A nanobody against the chromosome partitioning protein ParA

ParA is an ATPase that helps bacteria segregate their chromosomes. The site considered here spanned strands, helices and loops, and combined accessible backbone and hydrophobic side chains with several charged residues. None of the binders described was made or assayed, and all structures and effects on binding are predictions.

The target sequence was: MTTTITFGIQKGGVGKTLTSGVTAYLLSEAGYKVLCVDMDSQGNLTQFISGIDDLSEFENETVLEAIKEQDARPYIKGISENLHLLPSDDYLATIGQFLYQEYDGNRSLALHHTLEPVHKFYDFIIIDTPPALSEQTINALSTSTHVVIMFETSKFCYSAVPRFIDTVLTTKERLNPDLEIAGILRTLADAKRVDSQAMIQLIENEYPNYVFDTVIHRRATTGRLPIYGLVNNSESNQAFSYHKSFVKELMDRVRSEKTNQ

The starting nanobody (VHH) was: EVQLVESGGGVVQPGGSLRLSCVASRIIKLSDSMAWYRQTPGNQRDWLATIIWVSYIFYADSVKGRFTVSRDNAKNTVYLQMNSLRPEDTALYYCRDNLYMYWGQGTLVTVSS

Folding the sequences together gives this model.
Amino acid sequence: MTTTITFGIQKGGVGKTLTSGVTAYLLSEAGYKVLCVDMDSQGNLTQFISGIDDLSEFENETVLEAIKEQDARPYIKGISENLHLLPSDDYLATIGQFLYQEYDGNRSLALHHTLEPVHKFYDFIIIDTPPALSEQTINALSTSTHVVIMFETSKFCYSAVPRFIDTVLTTKERLNPDLEIAGILRTLADAKRVDSQAMIQLIENEYPNYVFDTVIHRRATTGRLPIYGLVNNSESNQAFSYHKSFVKELMDRVRSEKTNQ
Amino acid sequence: EVQLVESGGGVVQPGGSLRLSCVASRIIKLSDSMAWYRQTPGNQRDWLATIIWVSYIFYADSVKGRFTVSRDNAKNTVYLQMNSLRPEDTALYYCRDNLYMYWGQGTLVTVSS
């Protein structure tokens, strides 16, 4: 049974790509078969997972082409034995024109049908979305079993949460009845800032049943190393401790054998 | 600079079989993600199959059941076994490293009586 997880929010700069990429890596290292799907035209997850900075190397071989052909099989790249990638580049920004003008069927289900030929080969599919409500985001939610809502604890991310929840619930009702909210993940926390601590508490008070216990704290280093650069750095290996805790908590929420907390 | 070298092409009658091989032209290990394509004159290259590691194998519907991809990591070689060949399978066959996106020069397969 494939667990498909969208990481999403209606605001940029929340560490979403790092968290989705590290989650995929940690699951693959635990022996799970993992497909990363990059639905953001900026291609940050693609760069992070592949280690290839020049996205033009993927031209005509991305998730955009897979969606146009309704078949992911020709476009999946093997990064390691259990970690695979359906990449993106800036041409994905044109997907709305294709979906609106050329797609035959429900345009919100285009990704769902694209992934169907490969779905059974994976334990997890991890989808990274753009920081906006878009056809990419709706398509990701329409094929997902779970969504992780990202929340940066800075002062201005809070208002994005209720809007995104409304989108998730609407998608669940109209397109994907199996979609569940795995939770709200607080990221980039700074224990020394009063406004950050206030936001941690505010979101917890408003959504007590959704907030992950794990909080991803801000790191001192802000390097943009690809995933394998991070794991080969001894200091960065310790930095994954928050992400390891998150993945453990996530697994408890998305798999059928949940423990009472 | 890295070149993939295909071999095993040739002329075969309909219903026949061929086995194509692909190796790197240098002492560079093939990536975990390798694929086979083919091209007929005037057309774009068609994807046929992808093998990731030794165990993840995807086939195009047009060749599923007739073609088998495999790899031997000890020999640093990827294979395409083609059975029940048809005249429509006549094409230039390419091996590709799908991770680093290197192409071979191709090997010609001709299926005719």

Residues are numbered sequentially along each chain, not by an antibody scheme. Each variant was made from the best design up to that point, called the parent sequence.

The first variant combined I52R and Y59F in CDR2. Binder Ile52 had rested against target Gly78 and His84, and the backbone of binder Tyr59 had hydrogen-bonded to target Arg73. The variant was predicted to bind far worse, and no reliable pose was found. Phenylalanine can offer the same backbone bond, so the long, charged arginine was the likelier cause, although the edits were not separated.

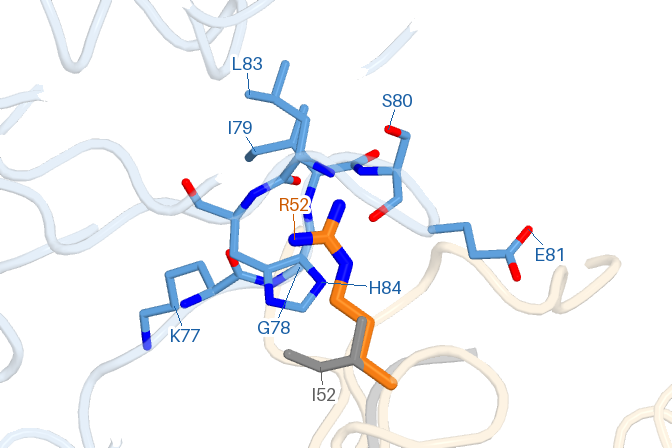
I52R laid onto the parent's pose near target Gly78 and His84, with the old side chain gray, the new one orange and target residues blue. Throughout, dashed lines are the polar contacts of just the one model drawn; the text counts only contacts that most of the models share.

S33D, I52P and F58K were made together. Binder Ser33, in CDR1, had hydrogen-bonded to the backbone of target Gly78, a residue that binder Ile52 also touched, while binder Phe58 had lain against target Arg73, Val118 and Phe121. The modelled interaction became much weaker, with no dependable placement. Charge beside the target backbone, proline distorting CDR2 and lysine repelling target Arg73 were all plausible causes.

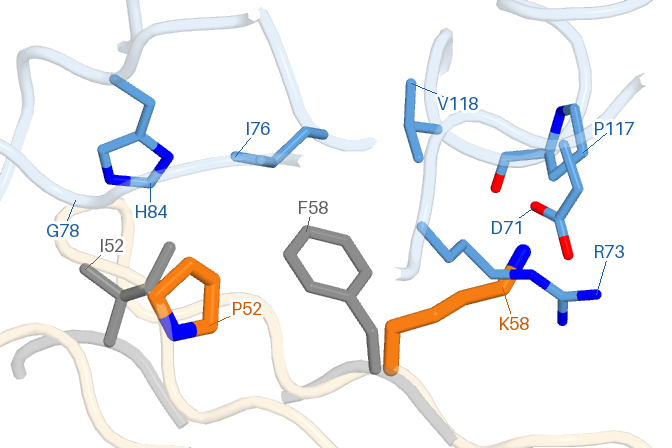
F58K and I52P laid onto the parent's pose, with target Arg73, Gly78, His84 and Val118.

M101D replaced a CDR3 methionine that had packed against target Glu57 and Phe58. It was predicted to be strongly deleterious. The aspartate only grazed target Glu57, and new packing elsewhere, against target Lys77 and Glu61, did not compensate. The edit probably cost a useful nonpolar contact while bringing two negative charges together.

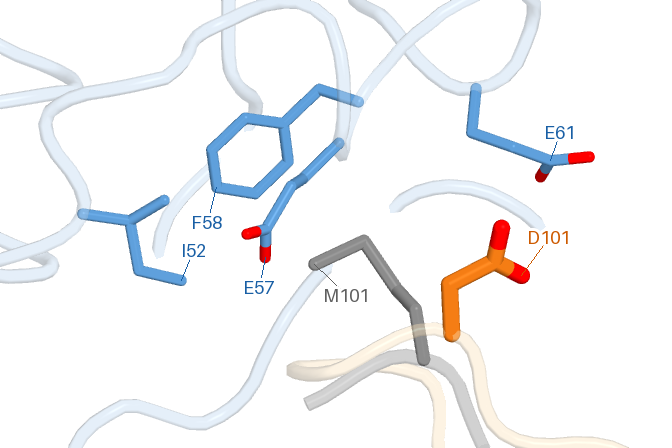
M101D beside target Glu57 and Phe58.

I52E and Y59Q altered the binder's isoleucine at target Gly78 and His84 and the tyrosine whose backbone met target Arg73. Predicted binding was far worse, and the binder could not be placed with confidence. Partly burying a carboxylate may have been costly, but loss of the aromatic ring could also have mattered.

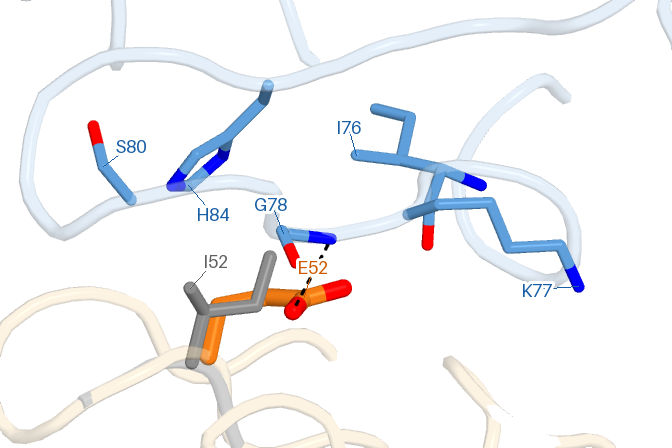
I52E near target Gly78 and His84.

T50W was paired with I52L. Binder Thr50 had only brushed target Arg73, while binder Ile52 had covered target Gly78 and His84. The pair was predicted to be highly deleterious and yielded no convincing complex. Tryptophan may have been too large for the space, or leucine's different branching may have spoiled the fit.

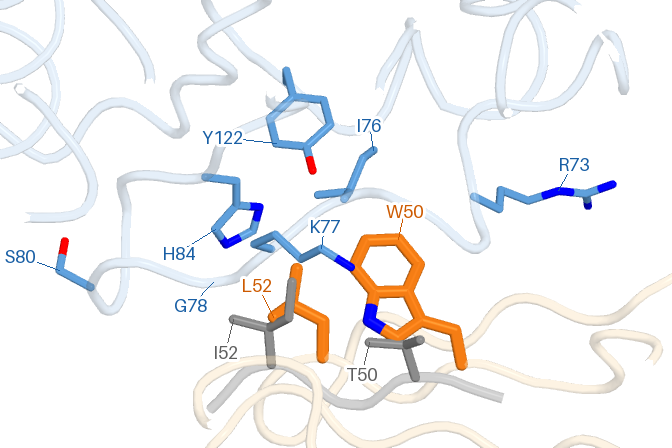
I52L and T50W with target Arg73, Gly78 and His84.

L99I changed a CDR3 leucine that had lightly touched target Ile52, Gly78 and Ile79. The modelled interaction weakened greatly. The isoleucine packed against target Gly78, but binder Ser33 lost both its hydrogen bond and its packing there, and binder Met101 lost its packing against target Glu57. Branching closer to the backbone apparently disturbed contacts worth more than the one gained.

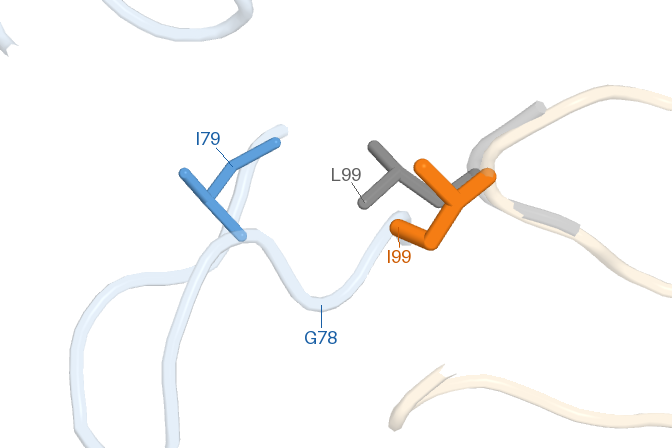
L99I beside target Gly78 and Ile79.

I57S replaced a CDR2 isoleucine in marginal contact with target Phe121. This variant was predicted to bind much worse. The serine made no persistent contact with the target, but so small a loss did not explain the result. The isoleucine may have helped to hold CDR2 in shape.

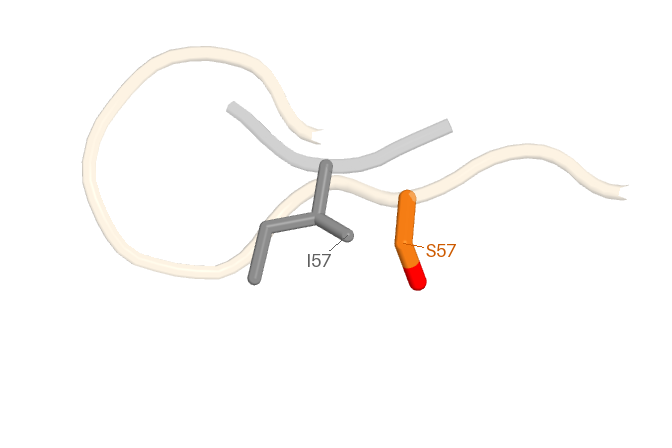
I57S, with no target residue near enough to be drawn.

Another variant carried I52S, Y56P and R96G. Binder Ile52 had touched target Gly78 and His84, and binder Tyr56 had packed against target Lys33 and His84 and hydrogen-bonded to Asn82. In CDR3, Arg96 had formed a salt bridge with target Glu61 while lying near target Lys77. The combination was predicted to be severely deleterious and left the pose uncertain. Each edit removed an interacting side chain, so any could have contributed.

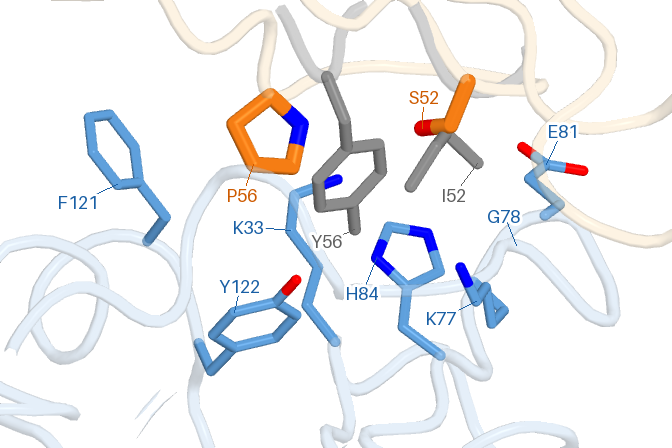
Y56P and I52S with target Lys33, Gly78 and His84.

S33K, Y56P and L99F changed the binder's serine bonded to target Gly78, its tyrosine against target Lys33 and His84, and its leucine skimming target Gly78 and Ile79. The modelled interaction was far weaker, and no trustworthy pose emerged. Two larger side chains may have crowded the target strand, and proline may have bent CDR2.

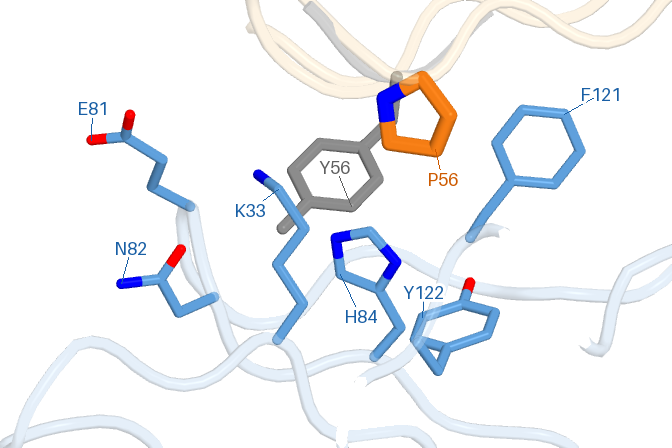
Y56P near target Lys33, Asn82 and His84.

T50V and R96G replaced the binder's threonine near target Arg73 and the arginine paired with target Glu61. The variant was predicted to bind far worse and had no well-defined position on the target. Valine is close to threonine in size, so the lost salt bridge or glycine's flexibility seemed the likelier cause, though neither edit was tried alone.

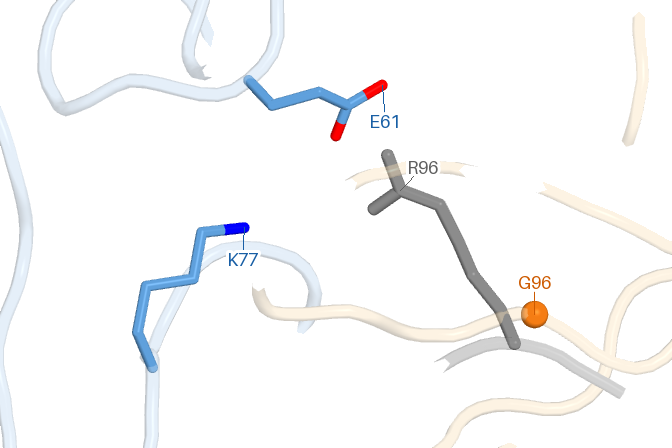
R96G with target Glu61 and Lys77.

N98E changed a CDR3 asparagine that had made glancing contact with target Pro74, Ile76 and Lys77. It was predicted to be deleterious, so the starting design remained the parent sequence. The glutamate formed a salt bridge with target Lys77 but also sat near target Glu61, and binder Phe58 gained contact with target Ile76. Repulsion and the cost of stripping water from the charge probably outweighed these gains.

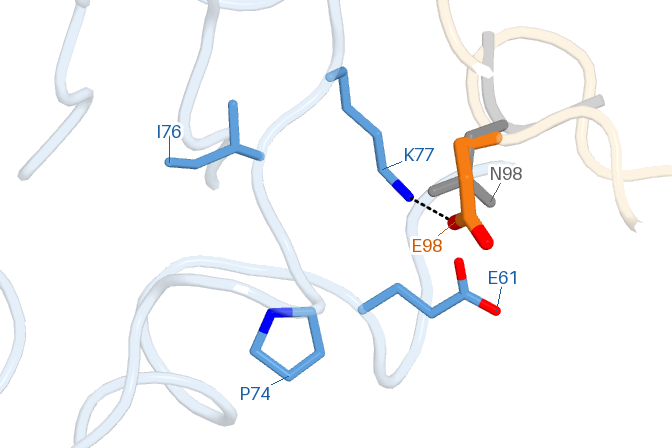
N98E among target Glu61, Pro74, Ile76 and Lys77.

Y56M replaced the binder tyrosine that had leaned on target Lys33 and His84 and hydrogen-bonded to Asn82. The modelled interaction became stronger, and this variant became the parent sequence. Methionine gave up the hydrogen bond but kept the packing and reached target Phe121 and Tyr122, while binder Phe58 gained contact with target Ile76 and Tyr122. A nonpolar side chain settling against the aromatic rings appeared to be worth more than the polar bond.

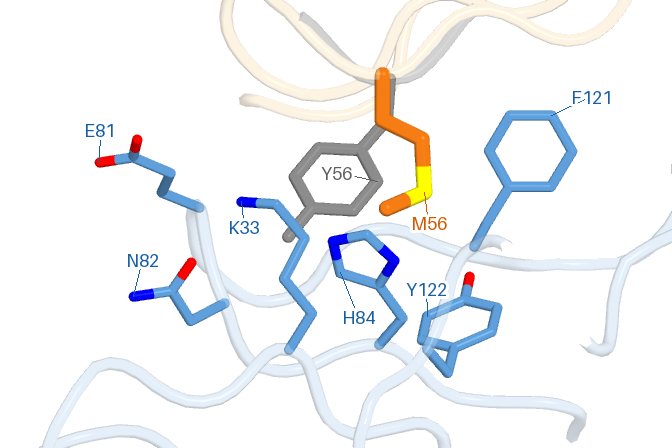
Y56M with target Lys33, Asn82, His84, Phe121 and Tyr122.

D32P and M56F were then introduced. In CDR1, Asp32 had only skimmed the target from Gly78 to Glu81, and binder Met56 had touched target Lys33, His84, Phe121 and Tyr122. The pair was predicted to be beneficial, and both edits were carried forward. Proline packed against target Ile79 and Ser80, and phenylalanine kept methionine's partners. The gain could have come from proline's packing and stiffness, from removing an acid near target Glu81, or from a better-fitting ring at binder position 56.

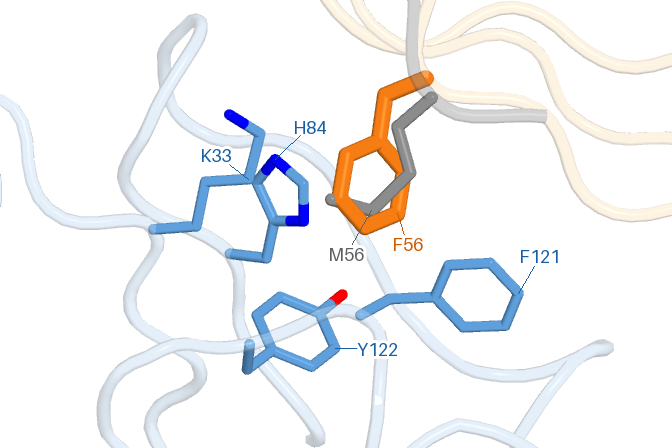
M56F among target Lys33, His84, Phe121 and Tyr122.

S55D, F58L and N98Q were made together. Binder Ser55 had lacked a steady contact, binder Phe58 had lain against target Arg73, Ile76, Val118, Phe121 and Tyr122, and in this parent the backbone of binder Asn98 had hydrogen-bonded to target Lys77. The variant was predicted to bind better and became the parent sequence. Glutamine kept that bond and added one to the backbone of target Pro74. Leucine retained all of phenylalanine's partners except target Tyr122, and binder Lys64 no longer lay near the like charge of target Arg73. The aspartate, however, sat near acidic target Glu81. The extra hydrogen bond was a plausible source of the gain, but no edit could be credited individually.

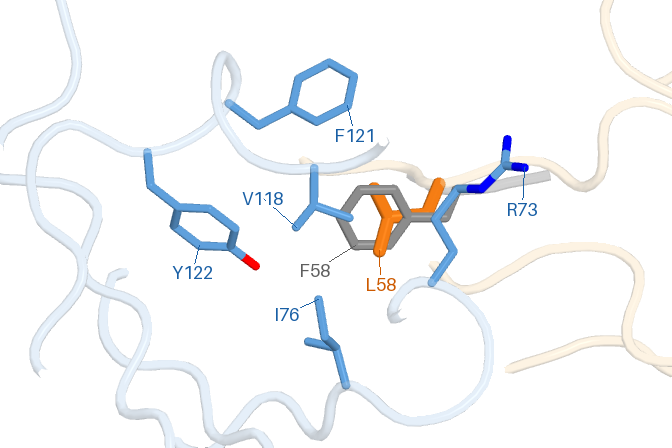
F58L with target Arg73, Ile76, Val118, Phe121 and Tyr122.

P32F and L58E replaced the binder's proline on target Ile79 and Ser80 and its leucine on target Arg73, Ile76, Val118 and Phe121. The modelled interaction grew weaker, and neither edit was kept. The new phenylalanine lay against target Ser80 and Glu81, and the glutamate packed only against target Arg73. Binder Asp55 left target Glu81, gaining a salt bridge with target Lys33 and contact with Phe121, while binder Phe56 exchanged target Lys33 for Ile76. Lost hydrophobic packing at binder position 58 was a likely cause, though removing the proline may have contributed.

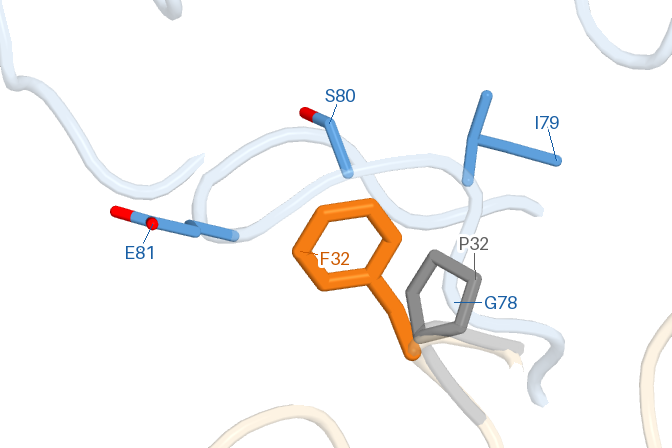
P32F beside target Ile79, Ser80 and Glu81.

The best design overall carried D32P, S55D, Y56F, F58L and N98Q. It was predicted to bind far better than the starting nanobody, with a confidently modelled interface.

Its sequence was: EVQLVESGGGVVQPGGSLRLSCVASRIIKLSPSMAWYRQTPGNQRDWLATIIWVDFILYADSVKGRFTVSRDNAKNTVYLQMNSLRPEDTALYYCRDQLYMYWGQGTLVTVSS

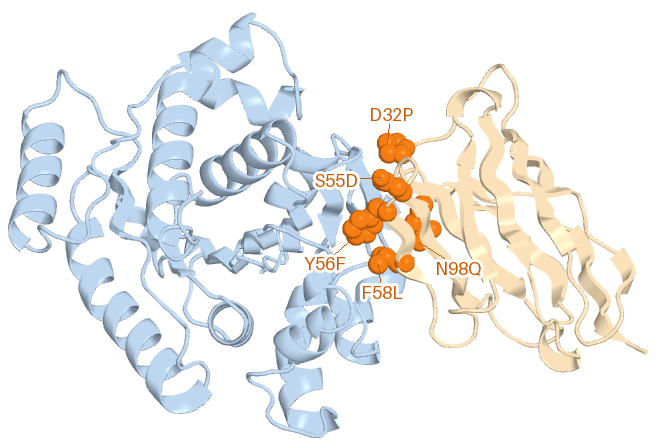
The final complex, with the target pale blue, the binder pale orange and side chains that differ from the start as orange spheres.

The predictions favored a binder with nonpolar side chains at positions 56 and 58, covering target Ile76, His84, Val118, Phe121 and Tyr122. Methionine or phenylalanine served at 56, and phenylalanine or leucine at 58. They also favored methionine over aspartate at binder position 101, against target Phe58. The best model bonded to the target backbone through neutral polar side chains, binder Ser33 to target Gly78 and binder Gln98 to target Pro74, and laid binder Pro32 on the target strand. It retained binder Ile52 against target Gly78 and binder Arg96 paired with target Glu61, though these were only ever changed alongside other positions. Framework Trp47 and Asp61, which were never edited, engaged target Arg73.

The predictions disfavored acidic side chains at binder positions 98 and 101, near the target's glutamates. Less certainly, because the edits came in groups, they disfavored charge at binder positions 33, 52 and 58 and proline at 52 or 56. They also favored keeping binder Ile57 and Leu99, whose replacement was very costly in the models even though both made little contact with the target.